Student: The target is an SLH domain-containing protein from Paenibacillus.

Target sequence: MHVKKLIITTSMALLLCSASLHSAMAFDDVNNAQGQVIQELQQQGVLSGIDGNHFAPEKDLSYAQAVTMLVNAFDLNLDTIRFIKMPVPTDMYKNAKDDAWYADALVNSYYNDVKLPQDVHPGAAITREEFAGLLMKTLESKGNFPMIKLEPVTIKDNNQLKPELQGAVQRMLHYQIAELNGDGTFHPQSAITRWDAAQWLAHSLKLMEQKGTTNADQTS

Starting minibinder: MRRRDDDDDDDIIDELRYMLEEYLDRARRSNSETARQLAQLVQDRMRGKMSPEEVYRFLWSDEFWALLARYLRESGIDIDDFFRFFRRR

All structures and effects on binding discussed here are computer predictions, not measurements.

The first round is Asp62→Tyr, in the binder's helix 4. The aspartate forms a salt bridge with target Arg171 and a hydrogen bond to the backbone of target Ala168. What happens?

Tutor: Predicted affinity falls, and the variant has no reliable placement on the target. Tyrosine is bulky and neutral, so losing the charge pair probably matters. The starting design remains the parent, the best design so far and the base for further edits.

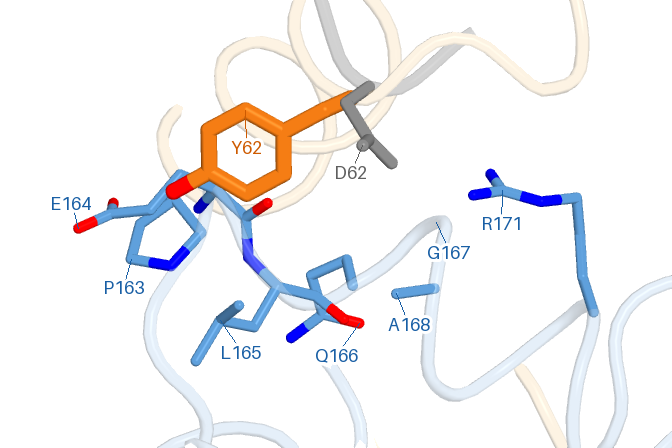
Asp62→Tyr overlaid on the parent's pose, with the old side chain gray, the new one orange and target residues, including Ala168 and Arg171, blue. The close-ups each come from a single predicted structure, whose polar contacts are dashed; the text counts only contacts that most of the models share.

Student: Binder Phe83, in helix 5, rests against target Pro152. What about Phe83→Tyr?

Tutor: This edit is expected to hurt. No dependable complex emerges, so the contacts cannot explain why an added hydroxyl is unwelcome in this parent.

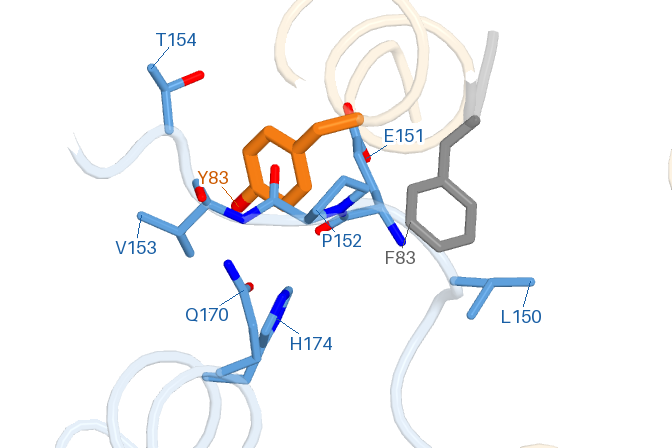
Phe83→Tyr overlaid on the parent's pose, near target Leu150, Glu151 and Pro152.

Student: Binder Trp60, in helix 3, touches target Ile148, Leu150, Gln170, Arg171 and His174. It hydrogen-bonds to the backbone of Ile148, and its own backbone bonds to Arg171. How does Trp60→Asp fare?

Tutor: The modelled interface deteriorates, leaving the binder's position uncertain. A small, charged aspartate presumably cannot cover the surface that the broad indole ring does.

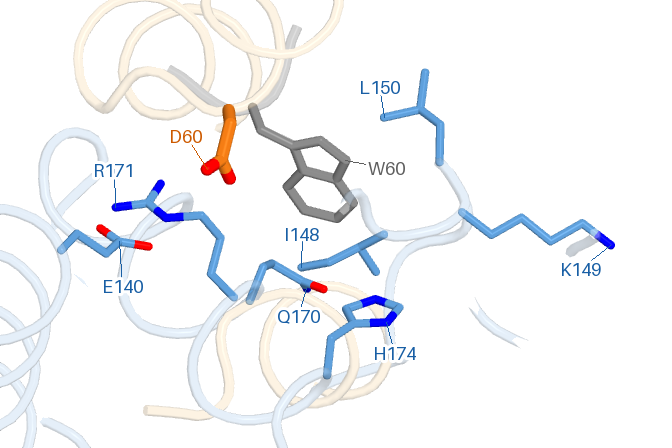
Trp60→Asp overlaid on the parent's pose, among target Ile148, Leu150, Arg171 and His174.

Student: Next come Trp60→Phe, Trp65→Leu and Ile79→Val together. Besides Trp60's contacts, binder Trp65 in helix 4 lies against target Gln166, Gly167 and Gln170, while Ile79 in helix 5 grazes target Asn158 and Gln166.

Tutor: Predicted affinity decreases, with no trustworthy pose. All three side chains shrink, which may loosen the fit, but this round cannot separate their effects.

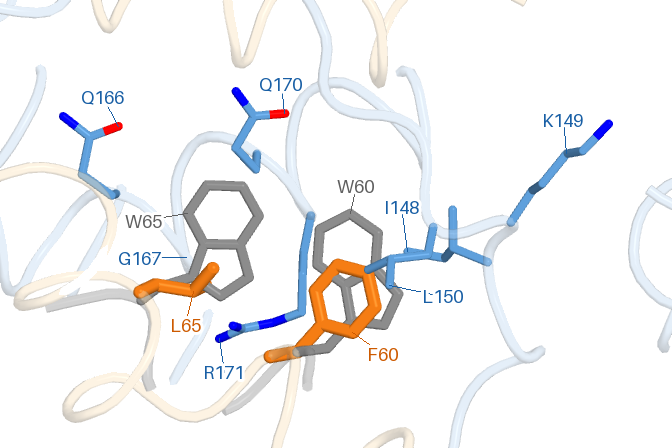
Trp60→Phe and Trp65→Leu overlaid on the parent's pose, near target Ile148, Gly167 and Gln170.

Student: Binder Asp80, in helix 5, hydrogen-bonds to target Thr154. What does Asp80→Glu do?

Tutor: Predicted affinity rises, and this variant becomes the parent. Glu80 keeps the hydrogen bond and also nestles against Thr154, so its extra methylene may supply useful reach and packing.

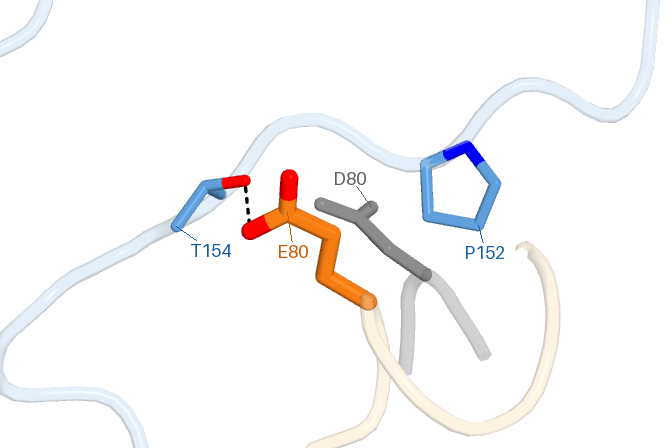
Asp80→Glu beside target Pro152 and Thr154.

Student: And Ala66→Glu, in helix 4? The alanine only brushes target Pro163 and Glu164.

Tutor: Predicted affinity falls sharply, and the binder cannot be placed with confidence. The new carboxylate may repel target Glu164, or the longer side chain may simply lack room.

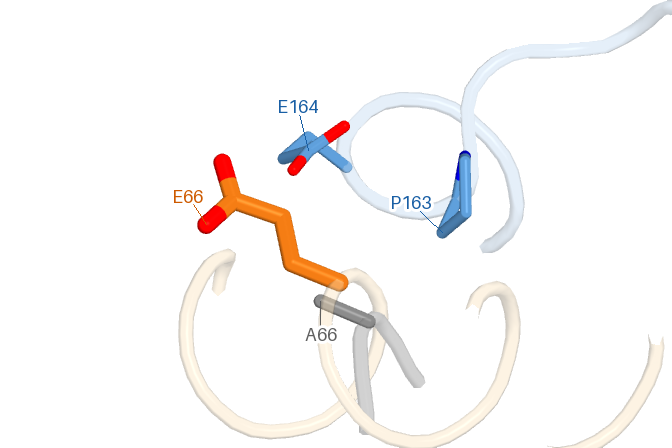
Ala66→Glu overlaid on the parent's pose, beside target Pro163 and Glu164.

Student: What about Trp60→Gln? In this parent, the tryptophan has its earlier contacts and also touches target Lys149.

Tutor: It is expected to hurt. Gln60 still touches target Ile148 and keeps the bond from its own backbone to target Arg171, but the other packing and the hydrogen bond to Ile148 disappear. That suggests the ring's value lies in spanning the target's loop and neighbouring helix.

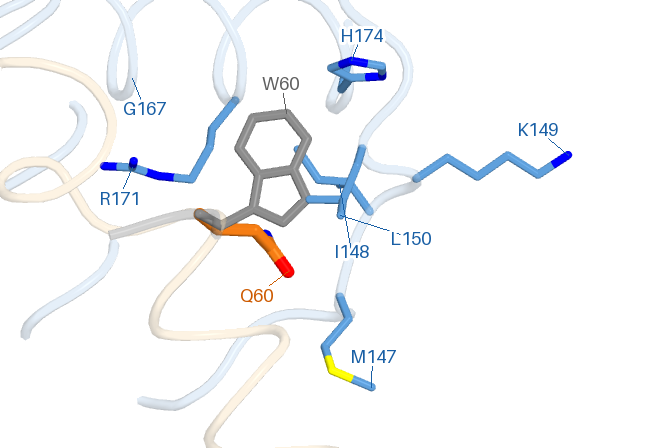
Trp60→Gln among target Ile148, Leu150, Arg171 and His174.

Student: Now Trp65→Leu comes alone. This tryptophan currently contacts target Pro152, Gln166, Gly167 and Gln170.

Tutor: The modelled interface deteriorates badly, and no clear arrangement remains. Glycine has no side chain, so target Gly167 probably offers a flat patch of helix that suits an aromatic face better than a branched leucine.

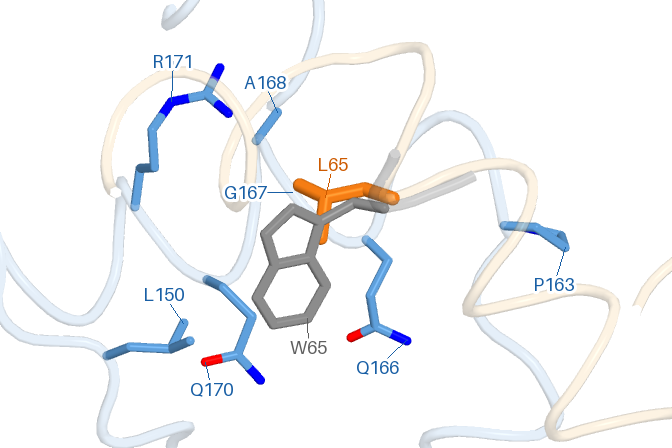
Trp65→Leu overlaid on the parent's pose, against target Gln166, Gly167 and Gln170.

Student: How about Ala69→Gly, Arg73→Leu and Phe83→Val? In binder helix 4, Ala69 touches target Pro163 and Gln166, while Arg73 hydrogen-bonds to the backbones of target Asn158 and Leu161 and leans on Asn159 and Pro163. Binder Phe83 covers target Leu150 and Pro152.

Tutor: Predicted affinity decreases greatly, and the new contacts are uncertain. Leucine cannot make arginine's side-chain hydrogen bonds, glycine tends to destabilize helices, and valine covers less than phenylalanine. Any of these could contribute.

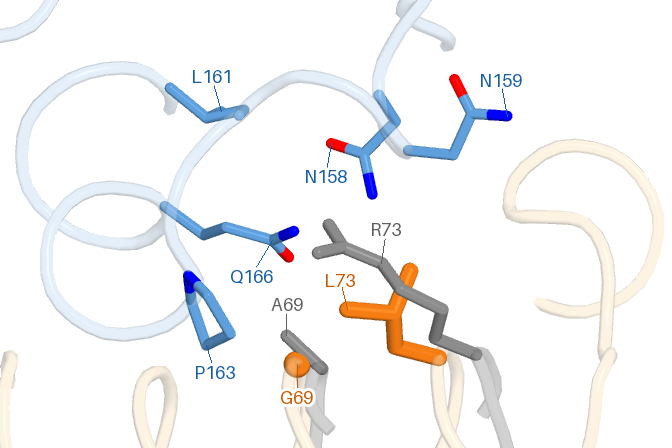
Arg73→Leu and Ala69→Gly near target Asn158, Leu161, Pro163 and Gln166.

Student: The next round combines Leu59→Ile, Asp62→Glu and Trp65→Thr. Binder Leu59, in helix 3, meets target Leu150, Asp62 pairs with target Arg171, and Trp65 covers the patch around target Gly167.

Tutor: Together they are expected to hurt severely, and no convincing complex forms. Losing the ring at 65 is a plausible cause, given the leucine result, though the other edits may share the blame.

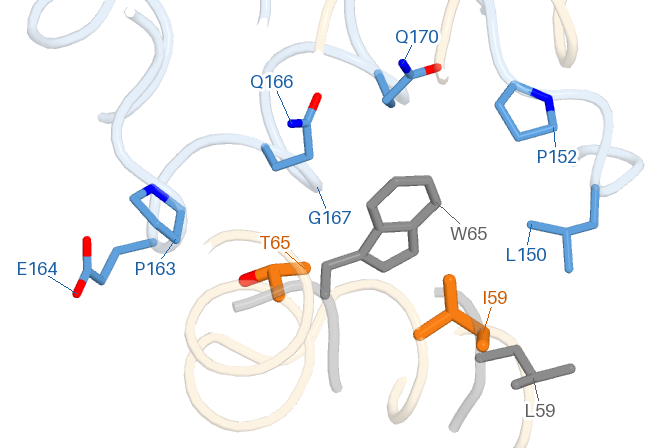
Trp65→Thr and Leu59→Ile overlaid on the parent's pose, near target Leu150, Gly167 and Gln170.

Student: What does Leu59→Glu do, where the leucine sits against target Leu150?

Tutor: Predicted affinity falls steeply, without a credible pose. Pressing a charge against a nonpolar side chain likely strips away its water and offers nothing in return.

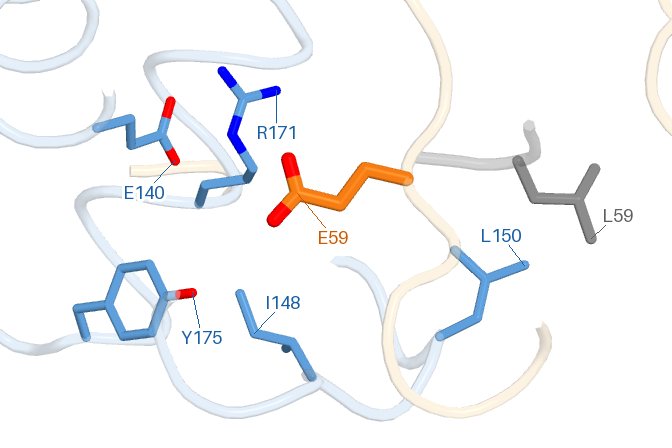
Leu59→Glu overlaid on the parent's pose, near target Ile148 and Leu150.

Student: And Asp62→Glu alone, at the salt bridge with target Arg171?

Tutor: There is a large decrease in predicted affinity, and the binder's placement is unresolved. The charge is unchanged, so geometry seems to matter too. Both tyrosine and glutamate may be too long for this spot.

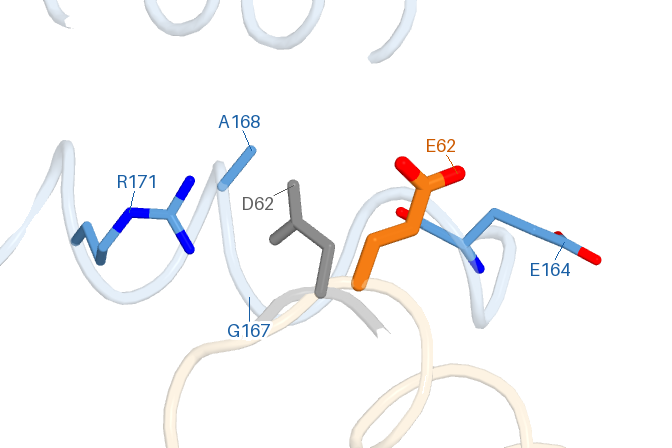
Asp62→Glu overlaid on the parent's pose, beside target Ala168 and Arg171.

Student: Next are Leu16→Val, Ala69→Lys and Phe83→Val. Binder Leu16, in helix 1, has no consistent target contact. Ala69 faces target Pro163 and Gln166, and Phe83 meets target Leu150 and Pro152.

Tutor: The modelled interface deteriorates markedly, leaving no reliable contacts to read. Lysine may crowd the target helix, and valine at 83 may leave a gap, but neither edit is isolated.

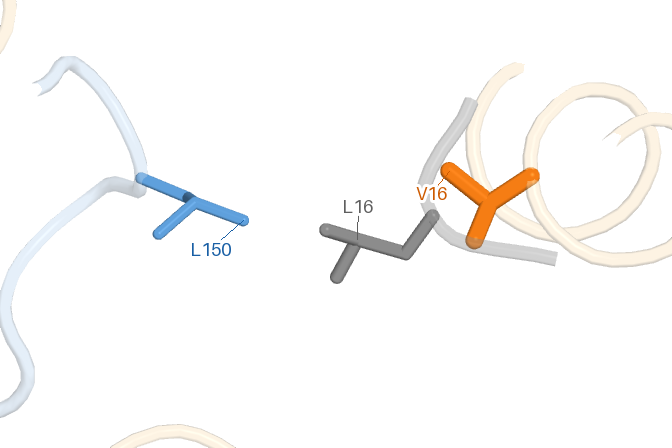
Leu16→Val overlaid on the parent's pose, near target Leu150.

Student: What of Asp62→Phe, Phe83→Ala and Arg87→Phe? Binder Asp62 pairs with target Arg171, Phe83 lies on target Leu150 and Pro152, and Arg87, in a loop, forms a salt bridge with target Glu151.

Tutor: This combination is expected to hurt a great deal, and it yields no settled pose. Removing those charge pairs and a ring at once probably takes away too much, although their shares are unknown.

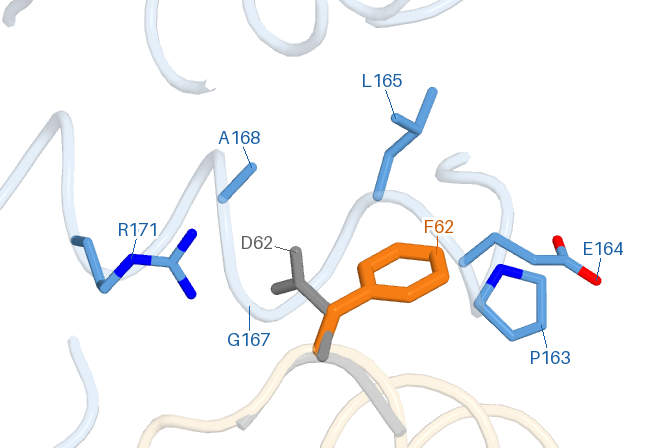
Asp62→Phe overlaid on the parent's pose, near target Gly167, Ala168 and Arg171.

Student: Binder Glu80 hydrogen-bonds to target Thr154 and rests against it. What happens with Glu80→Ala?

Tutor: Predicted affinity increases, giving a new parent. Ala80 still touches Thr154, without the hydrogen bond. Both replacements for the original aspartate pack there, so that contact may matter more than the bond. Alanine also favors helices and brings no charge to bury.

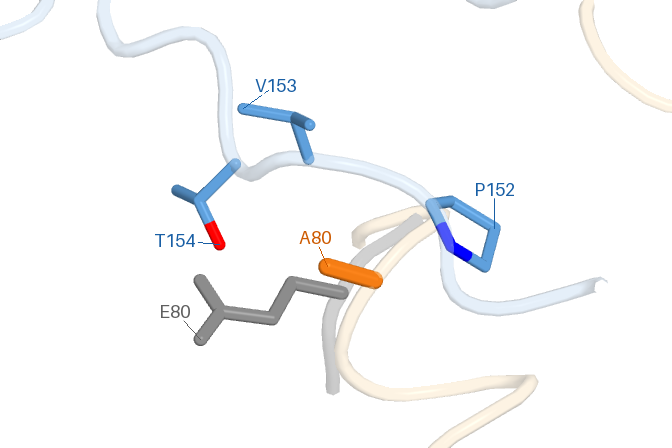
Glu80→Ala beside target Pro152, Val153 and Thr154.

Student: Now Asp9→Asn, Tyr56→Glu and Ser61→Ala. Binder Asp9, in helix 1, has no lasting target contact, and Ser61, in a loop, skims target Arg171. Tyr56, in helix 3, lies against target Met147 and Ile148 and hydrogen-bonds to the latter's backbone.

Tutor: Predicted affinity falls a long way, with no well-defined complex. Swapping an aromatic ring for a charge beside nonpolar residues is the likeliest cause, but the three edits cannot be disentangled.

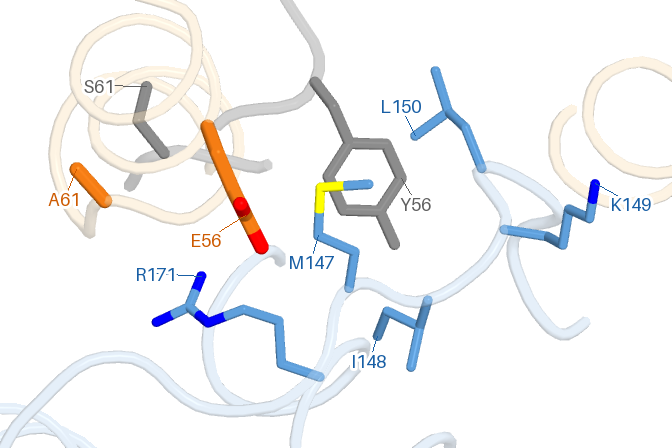
Tyr56→Glu and Ser61→Ala overlaid on the parent's pose, near target Met147, Ile148 and Arg171.

Student: How about Leu16→Val, Leu59→Tyr and Phe83→Tyr? In this parent all three old residues touch target Leu150, and Phe83 also meets target Pro152.

Tutor: The modelled interface improves, and all three are carried forward. Each still touches Leu150, while Tyr59 adds a hydrogen bond to its backbone and Tyr83 reaches target Glu151 as well as Pro152. Binder Glu15 now contacts Leu150 too, and binder Arg84 pairs with Glu151. Meanwhile, Trp60 loses its hydrogen bond to target Ile148, and Ala66 its contact with target Glu164.

A fuller grip on the target loop may explain the gain, but no single edit earns the credit. Phe83→Tyr alone is expected to hurt the starting design, so either its effect depends on its surroundings or its companions outweigh it.

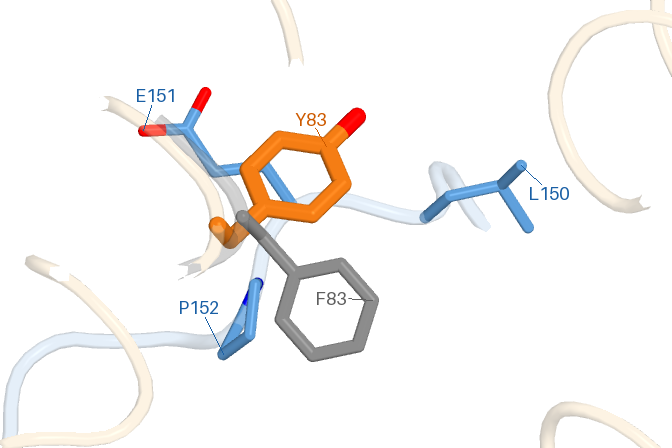
Phe83→Tyr against target Leu150, Glu151 and Pro152.

Student: And Glu15→Asp, Glu53→Gln and Ile79→Val? Binder Glu15, in helix 1, touches target Leu150, and Glu53, in helix 3, grazes target Asn144 and Met147. Ile79 now sits against target Pro152 and Gln166.

Tutor: These are expected to help, and the variant becomes the parent. Asp15 only brushes Leu150, Gln53 skims Met147, and Val79 keeps just Pro152. Elsewhere, binder Asp9 and Ile13 gain contact with target Met147, and binder Arg87 regains its salt bridge with target Glu151. The edited residues touch less, so the benefit may come indirectly, from a shift in how the binder sits.

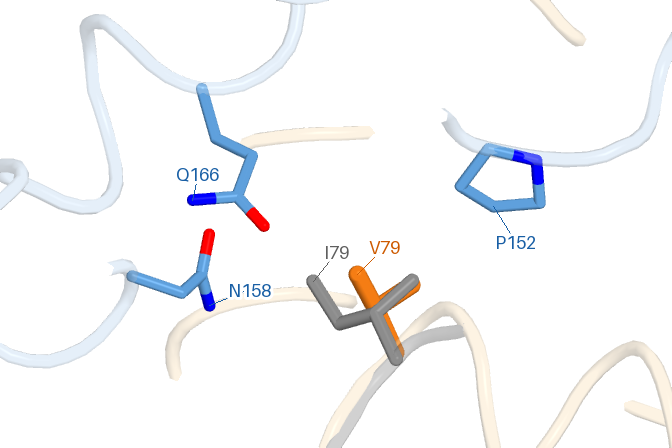
Ile79→Val near target Pro152, Asn158 and Gln166.

Student: Which design is best overall?

Tutor: That latest parent, whose predicted affinity is far above the starting design's. It carries Glu15→Asp, Leu16→Val, Glu53→Gln, Leu59→Tyr, Ile79→Val, Asp80→Ala and Phe83→Tyr.

Final sequence: MRRRDDDDDDDIIDDVRYMLEEYLDRARRSNSETARQLAQLVQDRMRGKMSPQEVYRFYWSDEFWALLARYLRESGIDVADFYRFFRRR

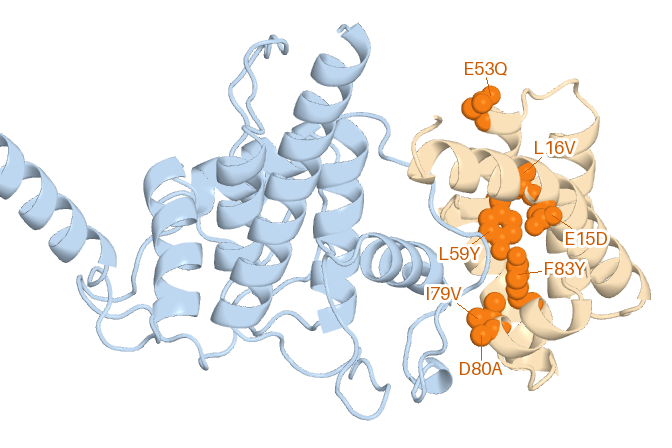
The final complex, with the target pale blue, the binder pale orange and side chains that differ from the start as orange spheres.

Student: So what does this target want from a binder?

Tutor: The predictions favor nonpolar and aromatic cover along the target loop from Met147 to Pro152. Binder Ile12, Ile13, Val16, Val79 and Tyr83 supply packing, while Tyr56 and Tyr59 both pack and hydrogen-bond to the loop's backbone. Alanine is the preferred residue of those tried at binder position 80, beside target Thr154, and binder Arg84 and Arg87 complement target Glu151.

Along the target helix, they favor tryptophans at binder positions 60 and 65, and a short aspartate at 62 facing target Arg171. The best design also keeps a small Ala69 against target Pro163, Arg70 paired with target Glu164, and Arg73 bonded to the target backbone, though none of these is tested alone.

They argue against shrinking either tryptophan, lengthening Asp62 even with its charge intact, or putting glutamate at binder position 59 or 66. Less directly, the combined edits also warn against losing the aromatic rings at 56 and 83.